# Side-chain replacements in a minibinder against RecO

The target was the DNA repair protein RecO from *Caldicellulosiruptor saccharolyticus*.

Target sequence: MKFIKAKGIVLKDVNFEESSKILTIFTSELGKIQALSKNCRRTLSPLGAVSQPLIYSEFVFTKTKEIYSISSASVIESFFDITQNVDLTIYSSYLIELVDSFIQIEQKNEDILRLLLNSLYMLKKGADPETVCRIFEIKMLIFTGFFPQFTQCVKCQKSNLSRIFFSFKNAGVVCAECKEENDMEISLEVVEKILIIAATDLKKLSKIRISKNLNNVLKTLMTTYIKLVLQKDVKILDFFKFIK

Starting 70-residue minibinder: MNKKLKFIKISESGGRPFLLFSYENYQIQIFPDPRAYLFDKKTGKLVDSYHDPNAKTPEELAERIVKKIE

Predicted complex (target, then binder):
Amino acid sequence: MKFIKAKGIVLKDVNFEESSKILTIFTSELGKIQALSKNCRRTLSPLGAVSQPLIYSEFVFTKTKEIYSISSASVIESFFDITQNVDLTIYSSYLIELVDSFIQIEQKNEDILRLLLNSLYMLKKGADPETVCRIFEIKMLIFTGFFPQFTQCVKCQKSNLSRIFFSFKNAGVVCAECKEENDMEISLEVVEKILIIAATDLKKLSKIRISKNLNNVLKTLMTTYIKLVLQKDVKILDFFKFIK
Amino acid sequence: MNKKLKFIKISESGGRPFLLFSYENYQIQIFPDPRAYLFDKKTGKLVDSYHDPNAKTPEELAERIVKKIE
Repeated sequence: MKFIKAKGIVLKDVNFEESSKILTIFTSELGKIQALSKNCRRTLSPLGAVSQPLIYSEFVFTKTKEIYSISSASVIESFFDITQNVDLTIYSSYLIELVDSFIQIEQKNEDILRLLLNSLYMLKKGADPETVCRIFEIKMLIFTGFFPQFTQCVKCQKSNLSRIFFSFKNAGVVCAECKEENDMEISLEVVEKILIIAATDLKKLSKIRISKNLNNVLKTLMTTYIKLVLQKDVKILDFFKFIK
Repeated sequence: MNKKLKFIKISESGGRPFLLFSYENYQIQIFPDPRAYLFDKKTGKLVDSYHDPNAKTPEELAERIVKKIE
């Protein structure tokens, strides 16, 4: 019997049969996989604690054909502080949903895994959750290849625009002459903050600060654009009405 | 918050996410409508529901539906 070790974070759990789950696990070694957690819902199951979203563990799998099964797991980080807080649970669930939506089965992306873990650690350490989300959104777009054009008009290639409009349709900024009715006017400050975040190394992201007004504009811009890229609603966003 | 009311997790039903609370022998599902659903843990049956368009937090909404039991 061959055993496969992988470190991964649980993105999603779905009940399976009477007492089991199918987990979606984003791993560094195997990418995003689905794995059977047999009888993990039984009382005192050794797999109970590890079979929940957000738990970062070292797993030992067995594989028969295309089916992974969890043989054992050792928790690296439970993020317990996050899961005890309603607001932080909403924020972390949003980040997880974005990863699950952007990453395909068996797709590896070490940059996104590091981004997710760093973001969750920033939440655990008391960083402003709104700022963490804006950083995550921008870096996710970089790492997935969907980062919009912010340095020149996507239609006419002019730079140094006096008025800046974001075209969701064209995934980039346009000048006043090229804008269309539904394009969103944004300030130079918004563009500059996005470019600073995009260029900031993961190790330095915790130093970024975003004002409340800037956050409001970025949140609208990024969540609207991400929904279009994903071609679906991000339903966790509906809970953000409960967050002060 | 009522000390018997505990936040458990976020979960989903029919593709809709909800916040899960427990209170004694009941479970409470909070949706961002904003609406609470109260279920008996033993039977799984819906006991009550409560829509409160003015609720500002999930805890507030959960507390209001449990108050109807007390």

The site comprised two largely helical stretches of RecO, Thr83 to Ser93 and Lys235 to Lys244, which mix hydrophobic, polar and charged side chains. All structures and binding changes were computed from modelled interfaces, not measured.

## F7N, F18S and P32W

Predicted binding after F7N, F18S and P32W was sharply reduced. The binder shifted, and its Asn7 only grazed RecO, whereas Phe7 had rested on target Asn85, Val86 and Thr89. Binder Trp32 met target Lys241 and Phe242 but lost the backbone hydrogen bond to Lys241; position 18 stayed marginal. Both lost aromatic packing and added loop bulk may have contributed.

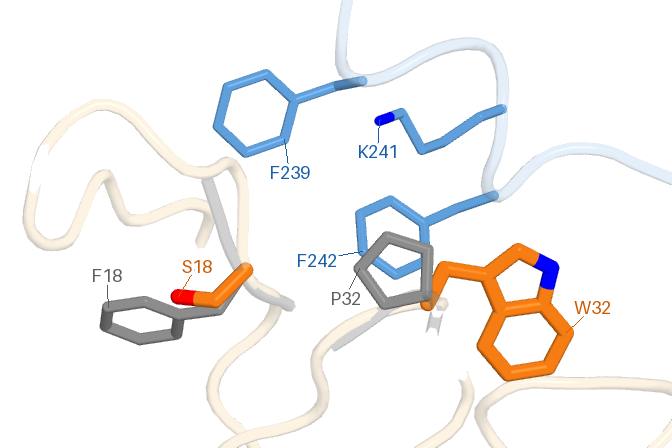
P32W and F18S near target Phe239, Lys241 and Phe242, with the old binder overlaid on the new pose (old side chains gray, new orange, target blue). In every panel, a dashed line is a polar contact in that particular model; some don't hold up in repeat predictions, and the text doesn't count them.

## F7H, P32W and A55M

Engineered into the starting design, F7H, P32W and A55M greatly loosened predicted binding. No reliable pose emerged. Binder Ala55 had been peripheral, so disruption of the packing by its Phe7 and Pro32 seemed the likelier cause.

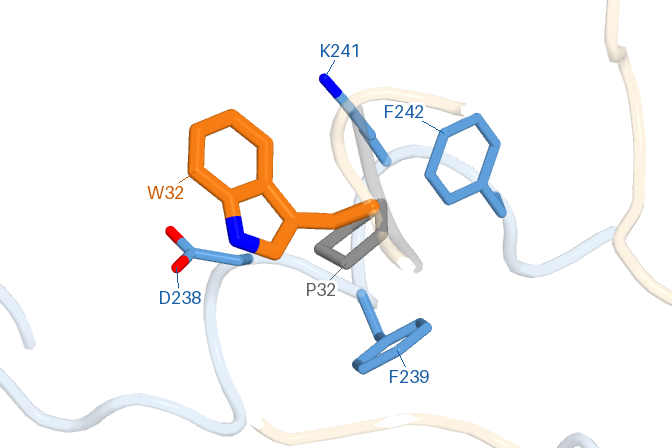
P32W beside target Asp238, Phe239, Lys241 and Phe242.

## F31Y and T57K

The F31Y and T57K design brought no appreciable predicted gain or loss and was set aside. Binder Lys57 hydrogen-bonded to the backbone of target Phe242, which Thr57 had only brushed. The binder's ring at 31 stayed peripheral with or without a hydroxyl.

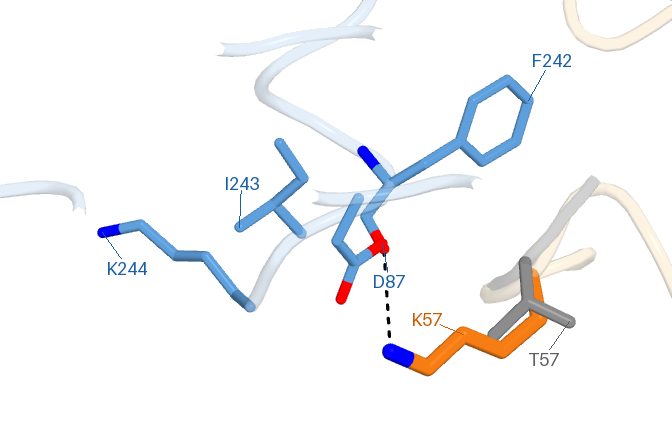
T57K near target Asp87, Phe242, Ile243 and Lys244.

## G15W, P32F and P34D

In the calculations, G15W, P32F and P34D appeared to compromise binding severely, and the binder's placement became uncertain. Its Gly15 had skirted target Lys235, while its two prolines had lain against target Phe239 and Phe242. Bulky loop residues, or a carboxylate beside an aromatic ring, may have fitted poorly.

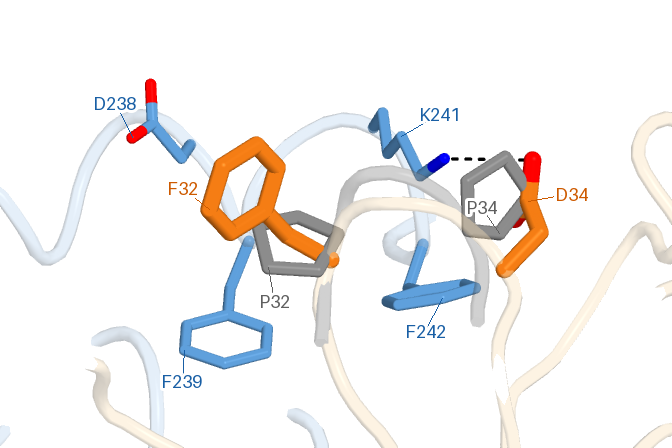
P32F and P34D with target Asp238, Phe239, Lys241 and Phe242.

## P17L, L19F and P32S

By the model's reckoning, the P17L, L19F and P32S design was a slightly stronger binder, and it became the best design so far. Binder Phe19 retained leucine's contacts with target Ile90 and Phe239 and added Val86 and Phe242, suggesting that the larger ring bridged the two stretches better. Binder Leu17 kept proline's target partners, Lys235, Ile236 and Phe239, and binder Ser32 kept the backbone hydrogen bond to target Lys241. No single replacement could be credited.

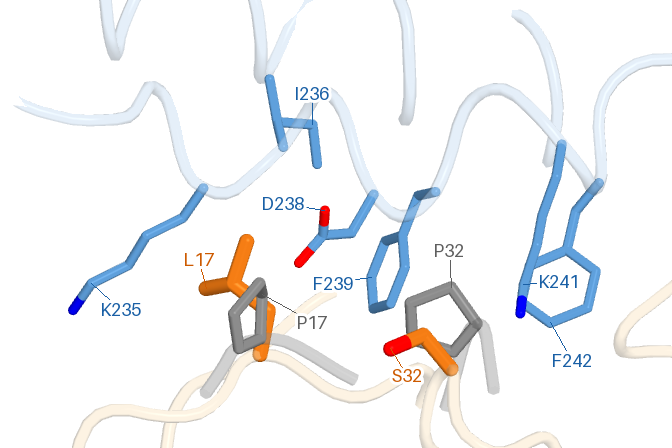
P32S and P17L among target Lys235, Ile236, Phe239 and Lys241.

## G15N, F19L and A36G

Computed binding after G15N, F19L and A36G fell far below that of the best design so far. Binder Leu19 gave up the ring's contacts with target Val86 and Phe242, a plausible cost. However, binder Asn15, though still hydrogen-bonded to target Lys235, may have strained its loop, and Gly36, away from the interface, may have destabilized a binder strand.

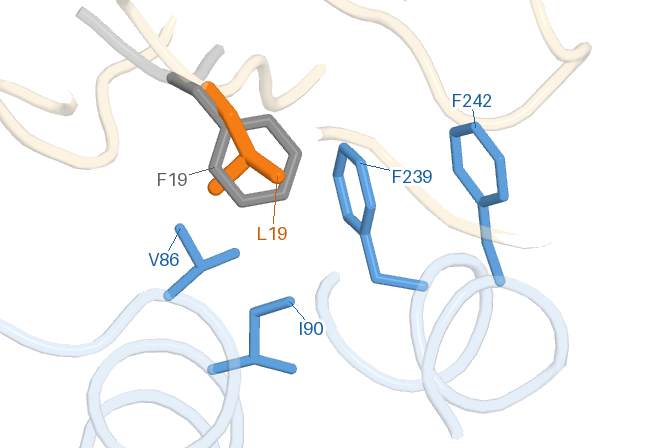
F19L facing target Val86, Ile90, Phe239 and Phe242.

## I30V and F31Y

Introduced into the best design so far, I30V and F31Y roughly preserved predicted binding and were not retained. Binder Val30 lost only a glancing contact with target Phe239, and the binder's ring at 31 still just grazed target Phe242.

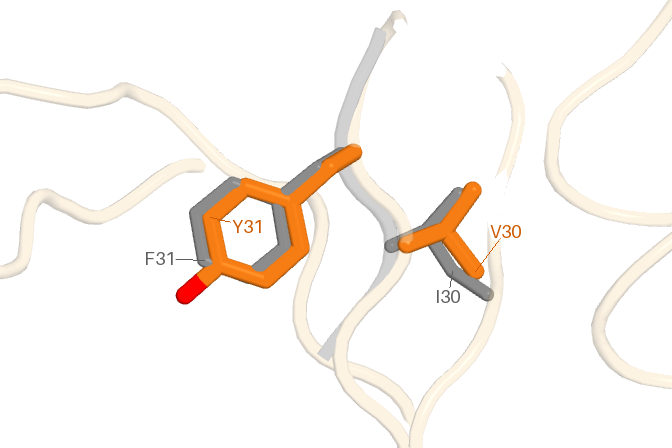
F31Y and I30V, with no target residue near enough to draw.

## I10V, L17P and S32P

The I10V, L17P and S32P design was dropped, with far worse predicted binding and no dependable pose. Binder Ile10 had contacted target Thr89, Ile90, Ile236 and Phe239, which a shorter valine might not reach. Both prolines had been accommodated in the starting design, so any harm from them probably depended on the surrounding residues.

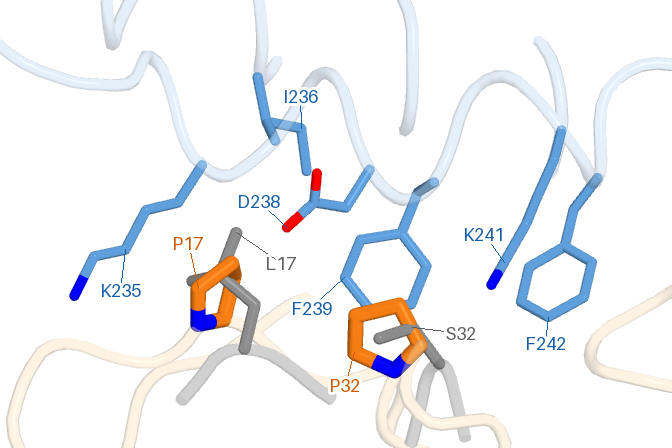
S32P and L17P near target Lys235, Ile236, Phe239 and Lys241.

## I10Y, L17D and S32D

As modelled, I10Y, L17D and S32D appeared to impair binding heavily, leaving the pose unresolved. Binder Leu17 and Ser32 had both rested on target Phe239, where burying aspartates would probably be costly. Tyrosine may also have crowded the space occupied by binder Ile10.

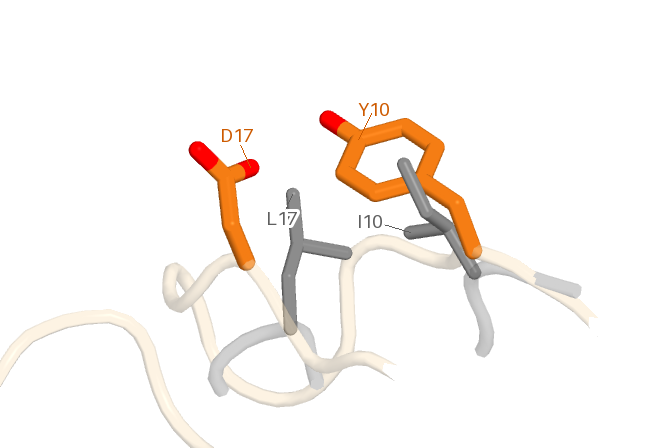
I10Y and L17D, with the old binder overlaid on the new pose and no target residue within drawing range.

## F31Y, P58I and K68L

The model judged the F31Y, P58I and K68L design a stronger binder, and it became the best design so far. Binder Ile58 kept proline's contacts with target Val86 and Phe242 and added Ile90 and Phe239. Binder Phe19 exchanged target Phe242 for Thr89 and Ile236. With binder Tyr31 marginal and Leu68 off the interface, broader hydrophobic packing at 58 was the likeliest explanation, although it was not tested alone.

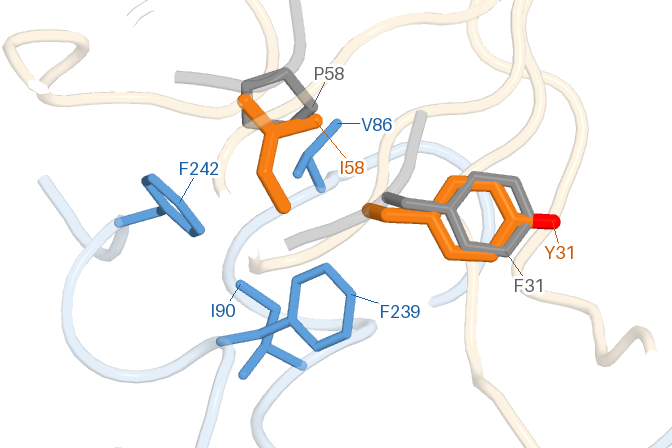
P58I and F31Y with target Val86, Ile90, Phe239 and Phe242.

## I10L and P34S

Predicted binding after I10L and P34S improved slightly, and both were carried forward. Binder Leu10 lay against target Thr89 as isoleucine had, while binder Ser34 largely withdrew from target Phe242. The binder's Leu61 now met that ring, and its Phe7 reached target Gln84, so a small resettling may explain the gain.

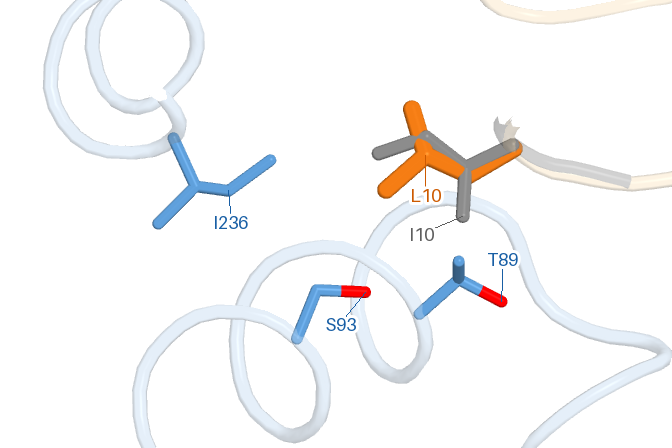
I10L beside target Thr89, Ser93 and Ile236.

## K9R, I30V and E63D

Built into the best design so far, K9R, I30V and E63D left modelled binding about the same and were not kept. These conservative replacements involved positions with little or no target contact. The salt bridge from binder Glu59 to target Lys244 disappeared without evident net cost.

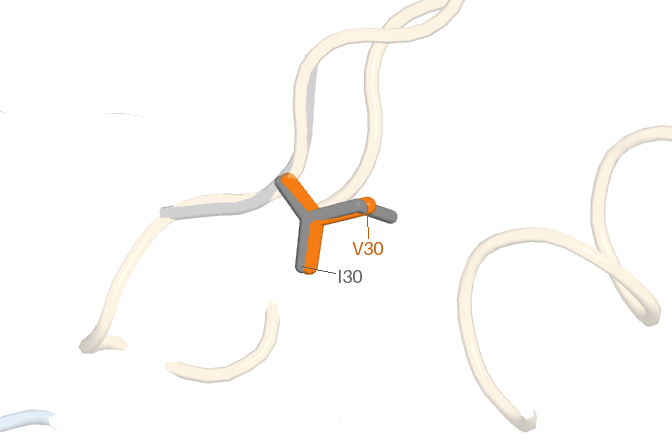
I30V, with no target residue close enough to show.

## Y31V, S34D and E59Q

The Y31V, S34D and E59Q design was rejected, as it was predicted to bind far worse. Binder Gln59 lost glutamate's salt bridge to target Lys244 and most contact with Val86, while binder Phe7 left target Gln84 and Asn85. A new salt bridge from binder Asp34 to target Lys241 evidently did not compensate. Position 31 stayed marginal, and the lost packing may have mattered most.

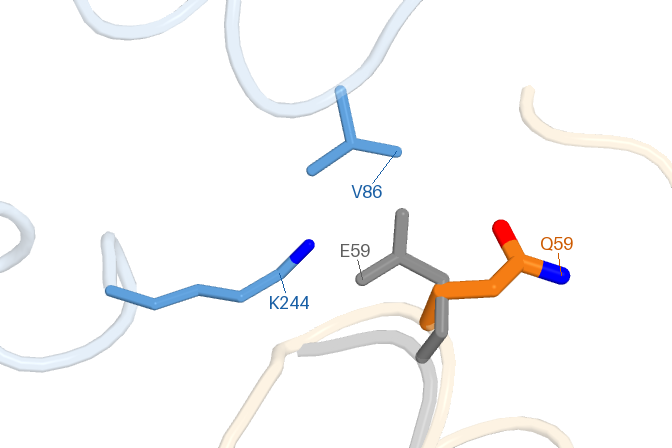
E59Q near target Val86 and Lys244.

## L17F, S32L and K56W

In the prediction, L17F, S32L and K56W appeared to weaken binding greatly. Binder Phe17 and Leu32 kept their predecessors' packing partners, and Trp56 remained peripheral. However, backbone hydrogen bonds from binder positions 15 and 32 to target Lys235 and Lys241 vanished, as did binder Glu12's salt bridge to target Lys235. The added bulk may have pushed these polar partners apart.

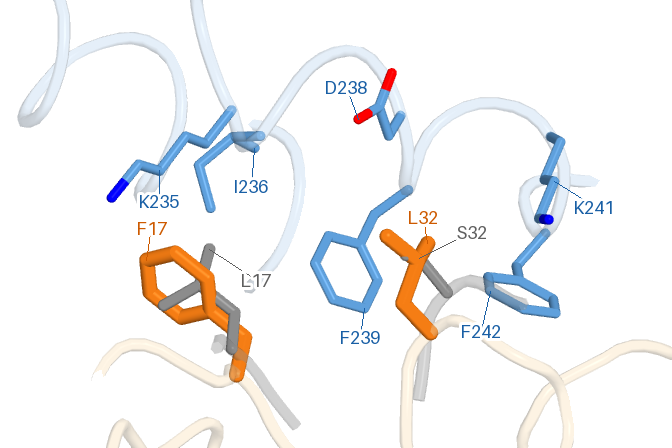
S32L and L17F against target Lys235, Ile236, Asp238, Phe239 and Lys241.

## F7A, L17R and Y31I

By the model's estimate, the F7A, L17R and Y31I design was a much weaker binder, with no trustworthy pose. Alanine removed the ring that had covered target Gln84, Asn85, Val86 and Thr89. Arginine put a positive charge where leucine had touched target Lys235, Ile236 and Phe239. Either seemed a likelier cause than replacing the binder's peripheral Tyr31.

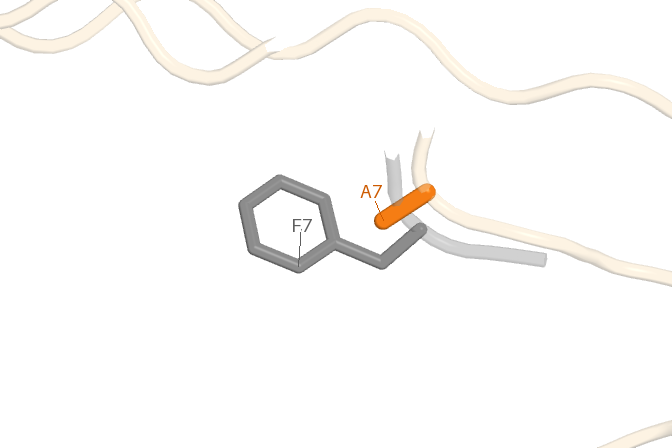
F7A, with the old binder overlaid on the new pose and no target residue near enough to draw.

## Q27L, E59W and E70Q

Expected binding after Q27L, E59W and E70Q was essentially unchanged, and none was adopted. Binder positions 27 and 70 lay off the interface. Binder Trp59 still packed against target Val86, losing both the salt bridge to Lys244 and a like-charge pairing with Asp87. This suggested that a negative charge at 59 was dispensable.

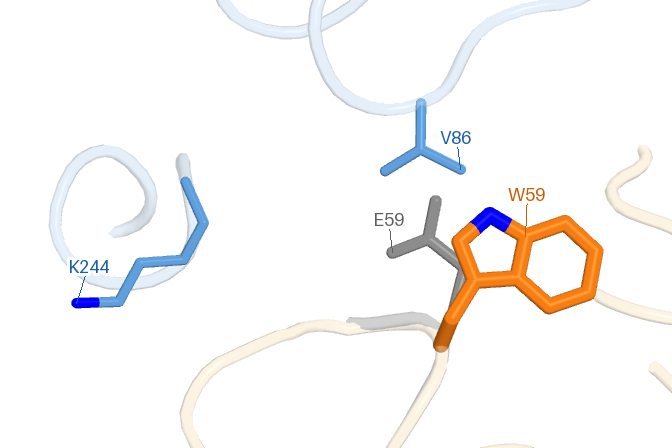
E59W beside target Val86 and Lys244.

## The final design and the preferences of RecO

The best design overall carried I10L, P17L, L19F, F31Y, P32S, P34S, P58I and K68L. It was predicted to bind far better than the starting design, through a confidently modelled interface.

Final sequence: MNKKLKFIKLSESGGRLFFLFSYENYQIQIYSDSRAYLFDKKTGKLVDSYHDPNAKTIEELAERIVKLIE

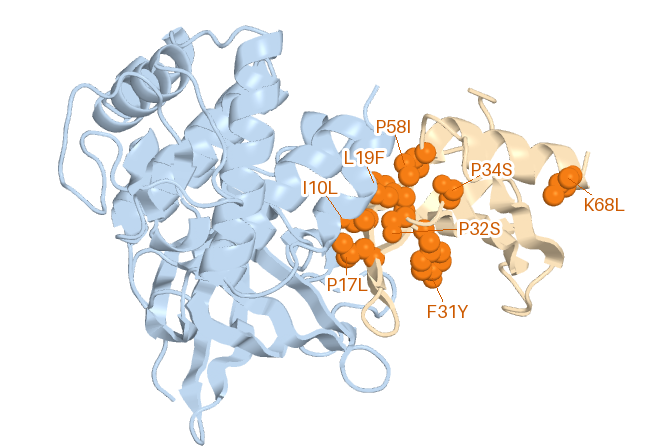
The final complex, with RecO pale blue, the binder pale orange and side chains that differ from the start as orange spheres.

The predictions favored hydrophobic coverage of target Val86, Thr89, Ile90, Ile236, Phe239 and Phe242. On the binder, this meant aromatic rings at 7 and 19 and aliphatic side chains at 10, 17, 58 and 61, with Phe19 and Ile58 spanning both stretches of the site. At the rim, they favored small binder residues, Gly15 and Ser32, with backbone hydrogen bonds to target Lys235 and Lys241. Binder Glu12 paired with target Lys235, while binder position 59 accepted either glutamate or tryptophan against target Val86.

On the binder, the predictions disfavored removing the phenylalanine at 7 or 19, placing a charge at 17, putting a bulky residue at 32, and introducing aspartate at 32 or 34. Because the replacements were made in groups, these position-specific preferences remain inferences.